Designing a small binder against the edge of a bacterial cupin

A tryptophan sits on a short strand of our target, a bacterial cupin type-2 domain-containing protein. Around it, the site includes a tyrosine, a lysine and a pair of aspartates. The binder is an 87-residue miniprotein. All the structures and binding changes here come from a computer model, and none is measured.

Target sequence: MRKIISSIAIFTLLGGILMANDVKDFKQPFSAGEVNPYGKFFTGITYLNSLDDGDSGRKVSIANVTFEPCARTDWHYHTKGQALVVTAGSGIYKSWGGKARIIEPGDIVKINPNEKHFHAGGATTWMAHLAIMDSNDNKTIWLEKVSDEEYKQALKEATKQPNK

Starting binder: REVVELDDGEKVVILSVNVGVEGRNPDAIVQIRLSDGKKRFMEVEGEFEGDDDDDDDDDFEFDEEAMEELMEFLKEQIKKEIKKLKQ

Folding the sequences together gives this model.
Amino acid sequence: MRKIISSIAIFTLLGGILMANDVKDFKQPFSAGEVNPYGKFFTGITYLNSLDDGDSGRKVSIANVTFEPCARTDWHYHTKGQALVVTAGSGIYKSWGGKARIIEPGDIVKINPNEKHFHAGGATTWMAHLAIMDSNDNKTIWLEKVSDEEYKQALKEATKQPNK
Amino acid sequence: REVVELDDGEKVVILSVNVGVEGRNPDAIVQIRLSDGKKRFMEVEGEFEGDDDDDDDDDFEFDEEAMEELMEFLKEQIKKEIKKLKQ
Repeated sequence: MRKIISSIAIFTLLGGILMANDVKDFKQPFSAGEVNPYGKFFTGITYLNSLDDGDSGRKVSIANVTFEPCARTDWHYHTKGQALVVTAGSGIYKSWGGKARIIEPGDIVKINPNEKHFHAGGATTWMAHLAIMDSNDNKTIWLEKVSDEEYKQALKEATKQPNK
Repeated sequence: REVVELDDGEKVVILSVNVGVEGRNPDAIVQIRLSDGKKRFMEVEGEFEGDDDDDDDDDFEFDEEAMEELMEFLKEQIKKEIKKLKQ
């Protein structure tokens, strides 16, 4: 006669473990900061925290960039290159004409000057990385958007096992 | 680091330049530091020649000359916007 209670408990447990619903619930070493002021050059929601803008002669800028699941940059390049240091979550990186790969905490992505690329959160995972750039006249040129179809293909490409 | 010198001799530092060049009028988001140390984002829209349609294959070569023209345009827009702020 009293058999309905177990369904309620299961629902509550499932709701608690399936997803991070807010940027504050995504554990990472640096604060996510604000919704990304460059958001027009992204798909989905991302966050930017300028940790060091390189303004006082250090010549290196450091920003924390946080991606929600499925969020991604447009295709773009930097005239003086960039390094990404992944600090939390799991995402993907793809250079133009290259093979997409998974990026995870401890990975460093070395992006050459004028190298067209994009990076993104995972299909169900948040991702955060530091963006480290020459702060002296390093311009970012934003190109075409990464479509949902292109992103899904990159995810499939990145999750395949090495063939060798 | 690029510096914009205003008509009154005041200097403004360009901290970042982000330019979108696809499928429409070019636009930029620029971060600057004013002489009082305050930092601002400025959204700047440009104008391409031949704006009557969108299928002209405007994959314009973004070479060194185009970059120089873009930077001159951005500096002029920065001067204009700061002049408005001082009114």

At the start, the binder's second strand pairs with the target's strand from T140 to W142, while its third and fourth strands meet target Y38, K40, D53 and D55. Each round changes the best design so far and is compared with it.

What does E2P + S16I + N18D + D27E do? In the binder, E2 lies near the like-charged target D137, S16 hydrogen bonds to target Y38, N18 touches target Y38 and W142, and D27 forms a salt bridge with target K40. The set is predicted to be severely damaging. No reliable binding pose remains, perhaps because several polar contacts are disturbed at once.

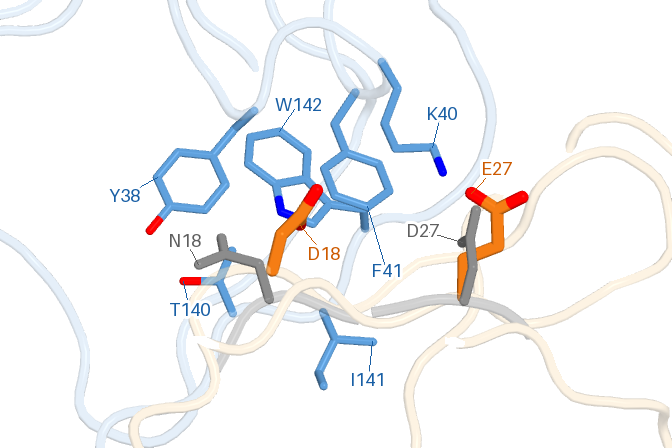
N18D and D27E are laid onto the earlier pose near target Y38, K40 and W142, with old side chains gray, new ones orange and target residues blue. Dashes in these pictures mark polar contacts in a single prediction; a bond that most other predictions lack is treated as absent in the text.

How about P26V + E45P, at two strand positions without lasting target contacts? This pair is predicted to strengthen binding, and it is carried forward. Neither new residue gains a stable contact, while binder V21 stops packing on target I141 and binder E22 no longer sits against the like-charged target E144. Less repulsion might help, but the contacts do not settle the reason.

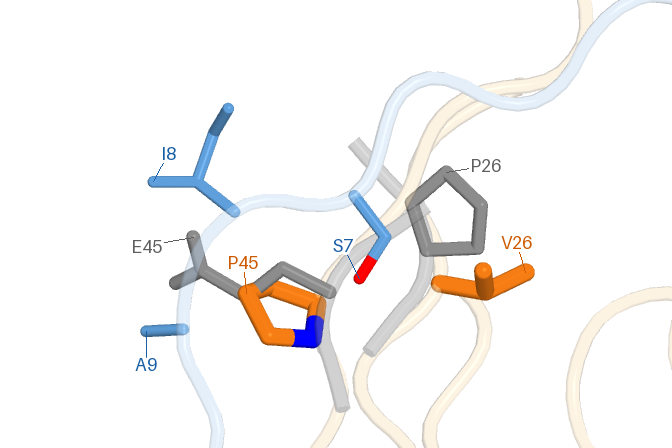
E45P and P26V are shown with target S7, I8 and A9, the old binder laid onto the new pose.

Next, what of S16V + V19M + E43D + E49A? Binder S16 bonds to target Y38, V19 pairs with the target strand and packs on its I141, E43 pairs with target K40, and E49 is free. The result is computed to be strongly unfavorable, with no trustworthy pose. Both sets that remove the S16 hydroxyl have fared this way, though a longer residue at 19 could also crowd the paired strands.

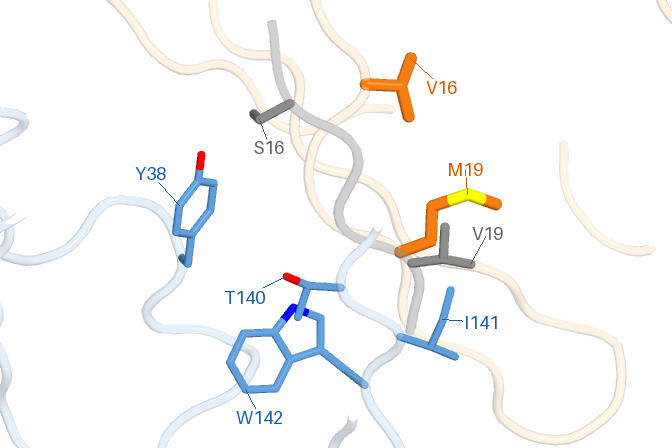
V19M and S16V are shown with target Y38, T140, I141 and W142.

Does E49A + E69L matter, when neither glutamate holds on to the target? The pair is predicted to be tolerated, with no clear gain, and is not kept. The replacements make no lasting contacts either, which suggests that E49A was not the trouble in the previous round.

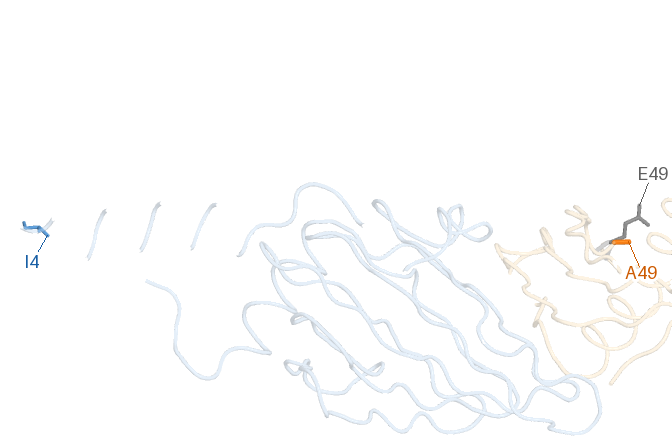
E49A is shown near target I4.

What happens with E22K + V30I + R40Y + A66V, four more positions without firm target contacts? Together they are predicted to boost binding, and all join the best design so far. Of the new residues only Y40 makes a lasting contact, packing on target T12. Binder E49 gains a backbone hydrogen bond with target K3, R33 gains a salt bridge to target D53, and D27 packs on target K40, while L15 leaves target D55. The aromatic ring may help seat the target's N-terminal segment, but no change is tested alone.

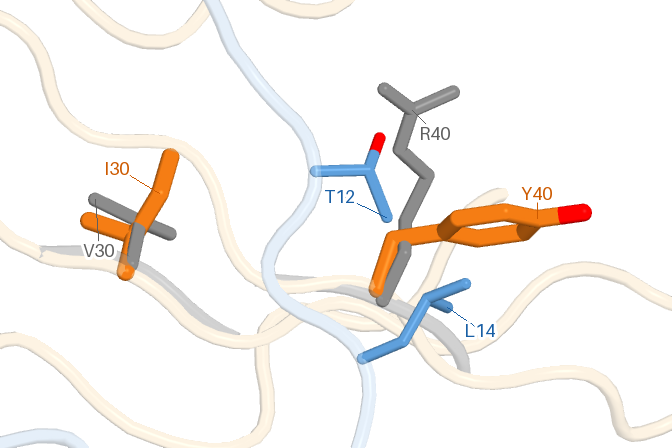
R40Y and V30I are shown with target T12 and L14.

What follows from R1Q + N18D + I29F + E69Q? Binder R1 hydrogen bonds to target D53, S135 and N136, and N18 to target W142. I29 packs on target Y38, K40 and F41, and E69 now forms a salt bridge with target R2. The combination is predicted to weaken binding. D18 and F29 keep their partners, but Q69 only grazes target R2, and Q1 trades target D53 and S135 for G54 and D55. Losing arginine's reach and charge beside an acidic loop is one plausible cause.

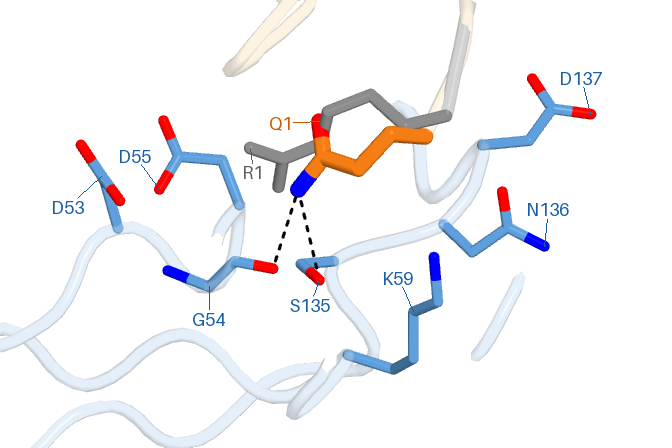
R1Q is shown among target D53, G54, D55, S135 and N136.

How does E69D + E81V fare? These helix glutamates touch target R2 and I10, respectively. Predicted binding is essentially unchanged, so the pair is set aside. Both shorter side chains lose their contacts, suggesting that those contribute little.

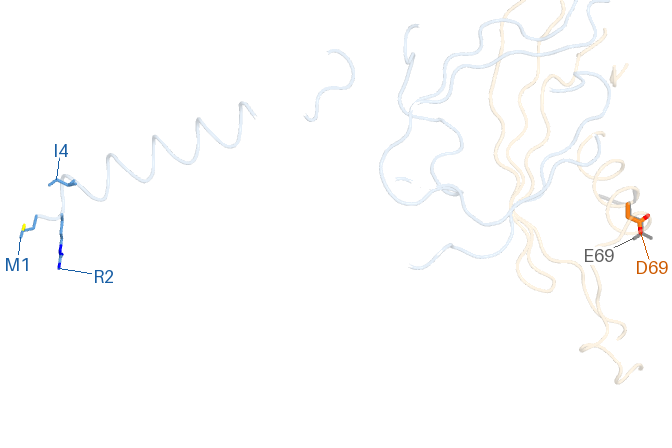
E69D is shown with target M1, R2 and I4.

And K39H + E81D? Binder K39 forms a salt bridge with target D53, and E81 rests against target I10. This pair is computed to be unfavorable. H39 still hydrogen bonds to D53, but D81 loses contact, the pose shifts, and binder E49 loses its backbone bond to target K3. Since valine was accepted at 81, the likelier cause is swapping lysine for the mostly neutral histidine.

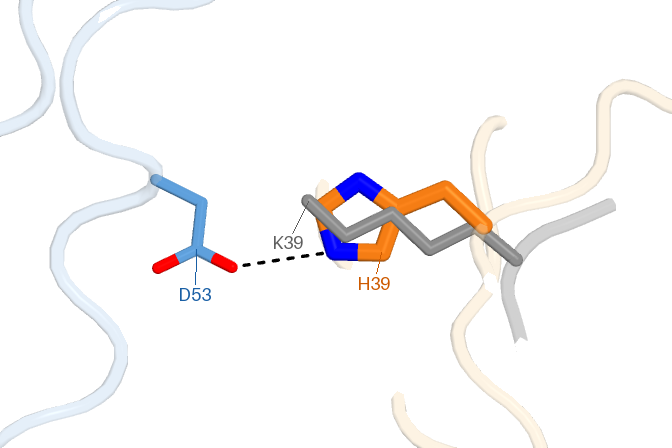
K39H is shown beside target D53.

What comes of D27N + F41L? Binder D27 pairs with target K40, and binder F41 packs on target L13, P37 and Y38. The changes are predicted to be tolerated, without an advantage, and are not adopted. N27 gives up the salt bridge, while L41 packs on target L14 and Y38 and makes a backbone bond with target T12. New packing nearby may offset the loss.

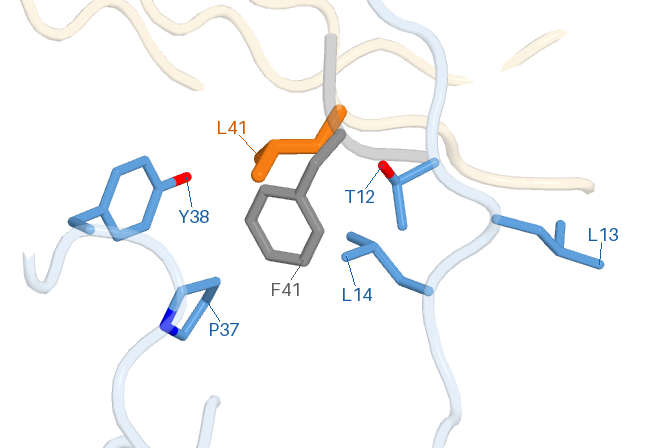
F41L is shown with target T12, L13, L14, P37 and Y38.

What is the effect of D59I + F73K? Binder D59 has no regular partner, while F73 packs on target I4 and S6. The pair is predicted to diminish binding. Neither replacement holds a contact, and a charged lysine probably makes a poor substitute for a ring lying against isoleucine.

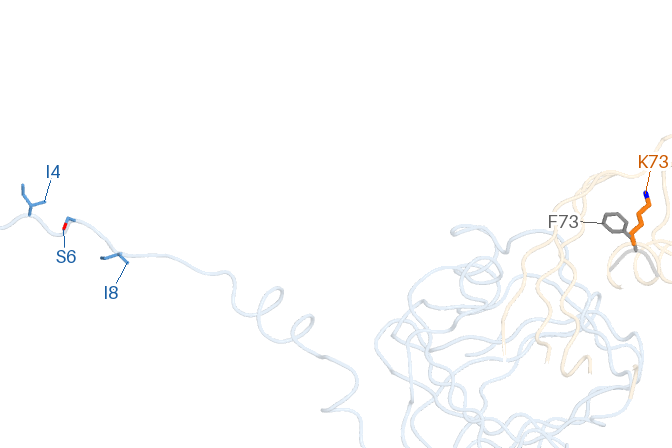
F73K is shown with target I4, S6 and I8.

Now consider E2V + K39S + E43H + G50L: which way does it go? Binder E2 touches target D137, K39 and E43 form salt bridges with target D53 and K40, and G50 is free. The model predicts weaker binding. V2 still packs on D137 and binder R1 gains a bridge to target D55, but S39, H43 and L50 hold nothing. The lost charge pairs seem to outweigh any relief of repulsion.

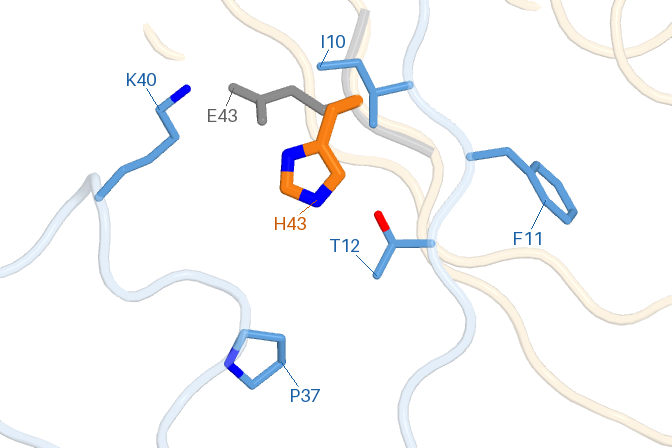
E43H is shown with target F11, P37 and K40.

Where does R24M + Q31L + R33L + M71A lead? Binder R24 is free, Q31 brushes target Y38, R33 bridges target D53 and D55, and M71 packs on target K139. The set is predicted to be highly damaging. L31 and L33 make only glancing contacts, and M24 and A71 hold none. Putting leucines where an arginine met two aspartates is a likely cost, as is the lost methionine packing.

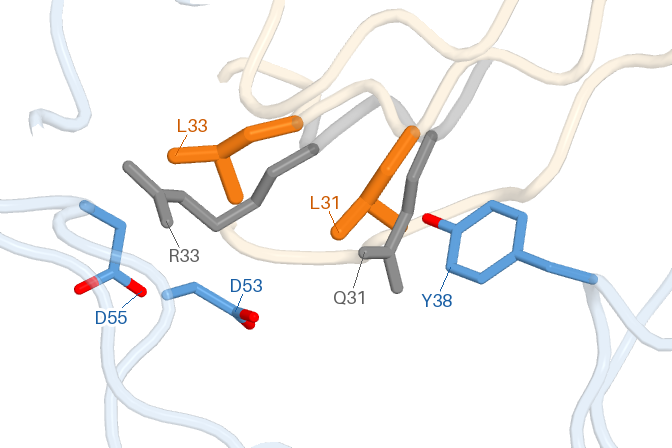
R33L and Q31L are shown with target Y38, D53 and D55.

What about Q31L + E47L? Besides the light touch of Q31 on target Y38, this involves E47, whose backbone bonds with target I5. Binding is predicted to weaken sharply, and no dependable pose emerges. Leucine could make the same backbone bond, so the contacts do not explain this, though Q31L has now featured in two large losses.

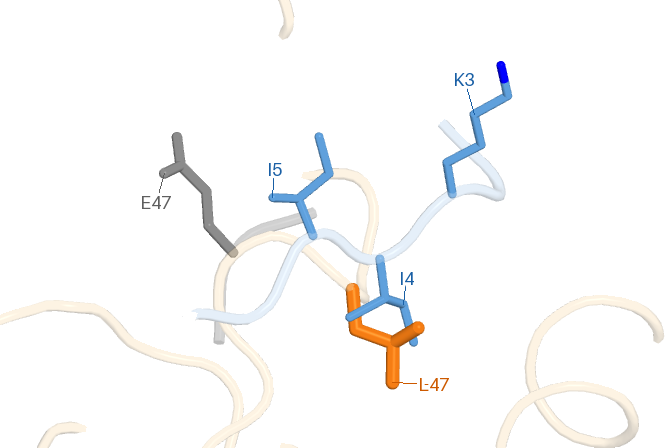
E47L is laid onto the earlier pose beside target K3, I4 and I5.

How does the interface respond to V17D + P45I? Binder V17 packs on target K139 and pairs with T140, while P45 now has a backbone bond to target S6 and packs on I8. The outcome is computed to be very unfavorable, leaving the pose unresolved. Aspartate suits strands poorly and may disturb the pairing, although losing the proline could matter too.

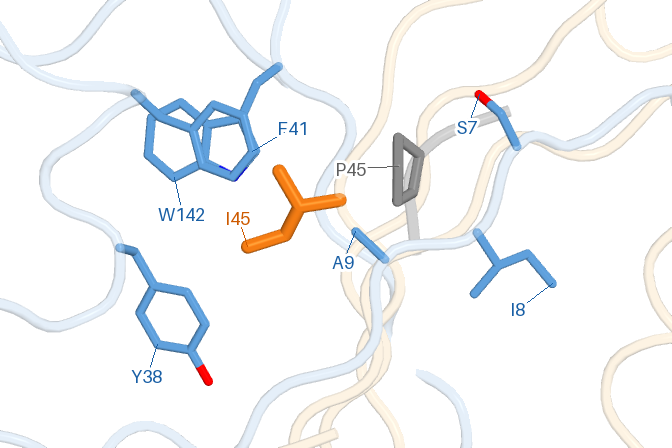
P45I is laid onto the earlier pose near target S7, I8 and A9.

What does R1Y + E43R bring? Binder R1 holds its hydrogen bonds around target S135, and E43 pairs with target K40. The changes are predicted to diminish binding greatly. Without a credible pose the reason is uncertain, but arginine at 43 would face a like charge, and tyrosine cannot reproduce the bonding of R1.

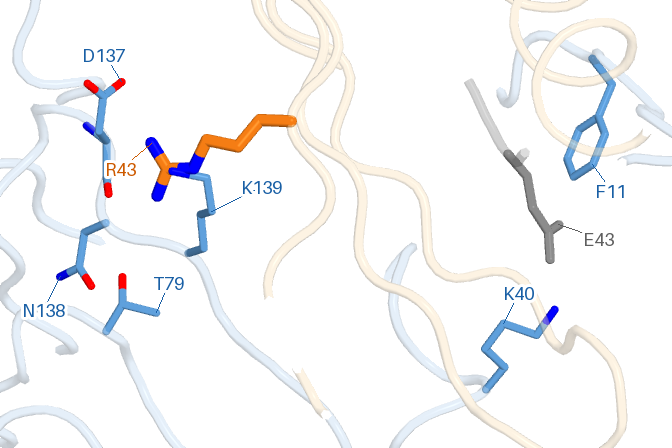
E43R is laid onto the earlier pose with target F11, K40 and K139.

And what of L15F + F48L? Binder L15 packs on target D53, and F48 on target I4. The model computes this exchange to be deeply unfavorable and finds no convincing pose. Both positions stay hydrophobic, so shape may be the issue, with too much bulk at 15 or too little at 48.

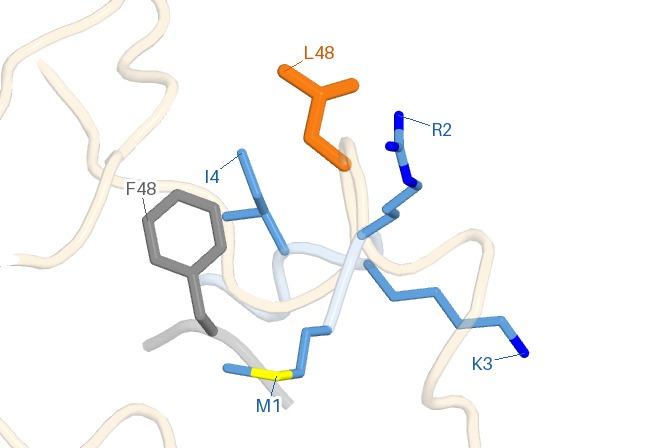
F48L is laid onto the earlier pose beside target M1, R2, K3 and I4.

How does F41L + E81V turn out? Binder F41 lies on target L13, P37 and Y38, and E81 on target I10. The pair is predicted to be tolerated but no better, and is not kept. L41 packs on target L14, P37 and Y38, again with a backbone bond to T12, and V81 finds target F11. As with the earlier F41L, binder R33 loses its bridge to target D53, so gains and losses may cancel.

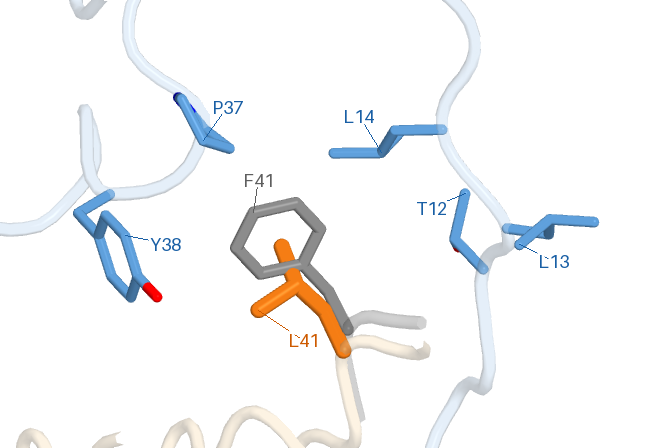
F41L is shown against target T12, L13, L14, P37 and Y38.

The best design overall is the one from round five, carrying E22K + P26V + V30I + R40Y + E45P + A66V. It is predicted to bind much more strongly than the start, with a confidently modelled interface.

Final binder: REVVELDDGEKVVILSVNVGVKGRNVDAIIQIRLSDGKKYFMEVPGEFEGDDDDDDDDDFEFDEEVMEELMEFLKEQIKKEIKKLKQ

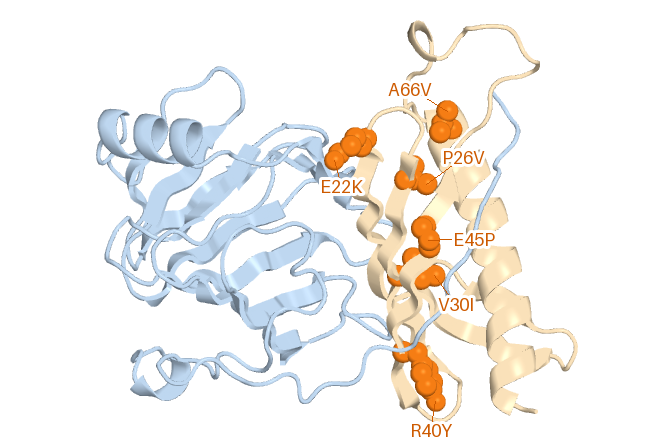
The final complex is shown with the target pale blue, the binder pale orange and the side chains that differ from the start as orange spheres.

So what does this target want? The predictions favor strand pairing on two fronts. Binder V17, V19 and V21 run along target T140 to W142, supported by F62, M67 and M71 packing on target I141 and K139. The binder's fourth strand and helix hold the target's largely hydrophobic N-terminal segment, with Y40 on target T12, P45 on I8, and the rings of F48 and F73 on I4. Around target Y38, the favored binder residues are a small hydrogen-bonding S16 and hydrophobic side chains at 29 and 41, where leucine can stand in for F41.

The predictions also favor long, positive side chains at binder 1, 33 and 39, near target D53 and D55, and glutamate at 43, facing target K40. Positions 27, 69 and 81 look more forgiving. Because changes always came in groups, the warnings are inferences: avoid removing or reversing the charges at 1, 33, 39 and 43, putting charge at 17 or 73, placing hydrophobic residues at 16 or 31, or resizing the side chains at 15 and 48.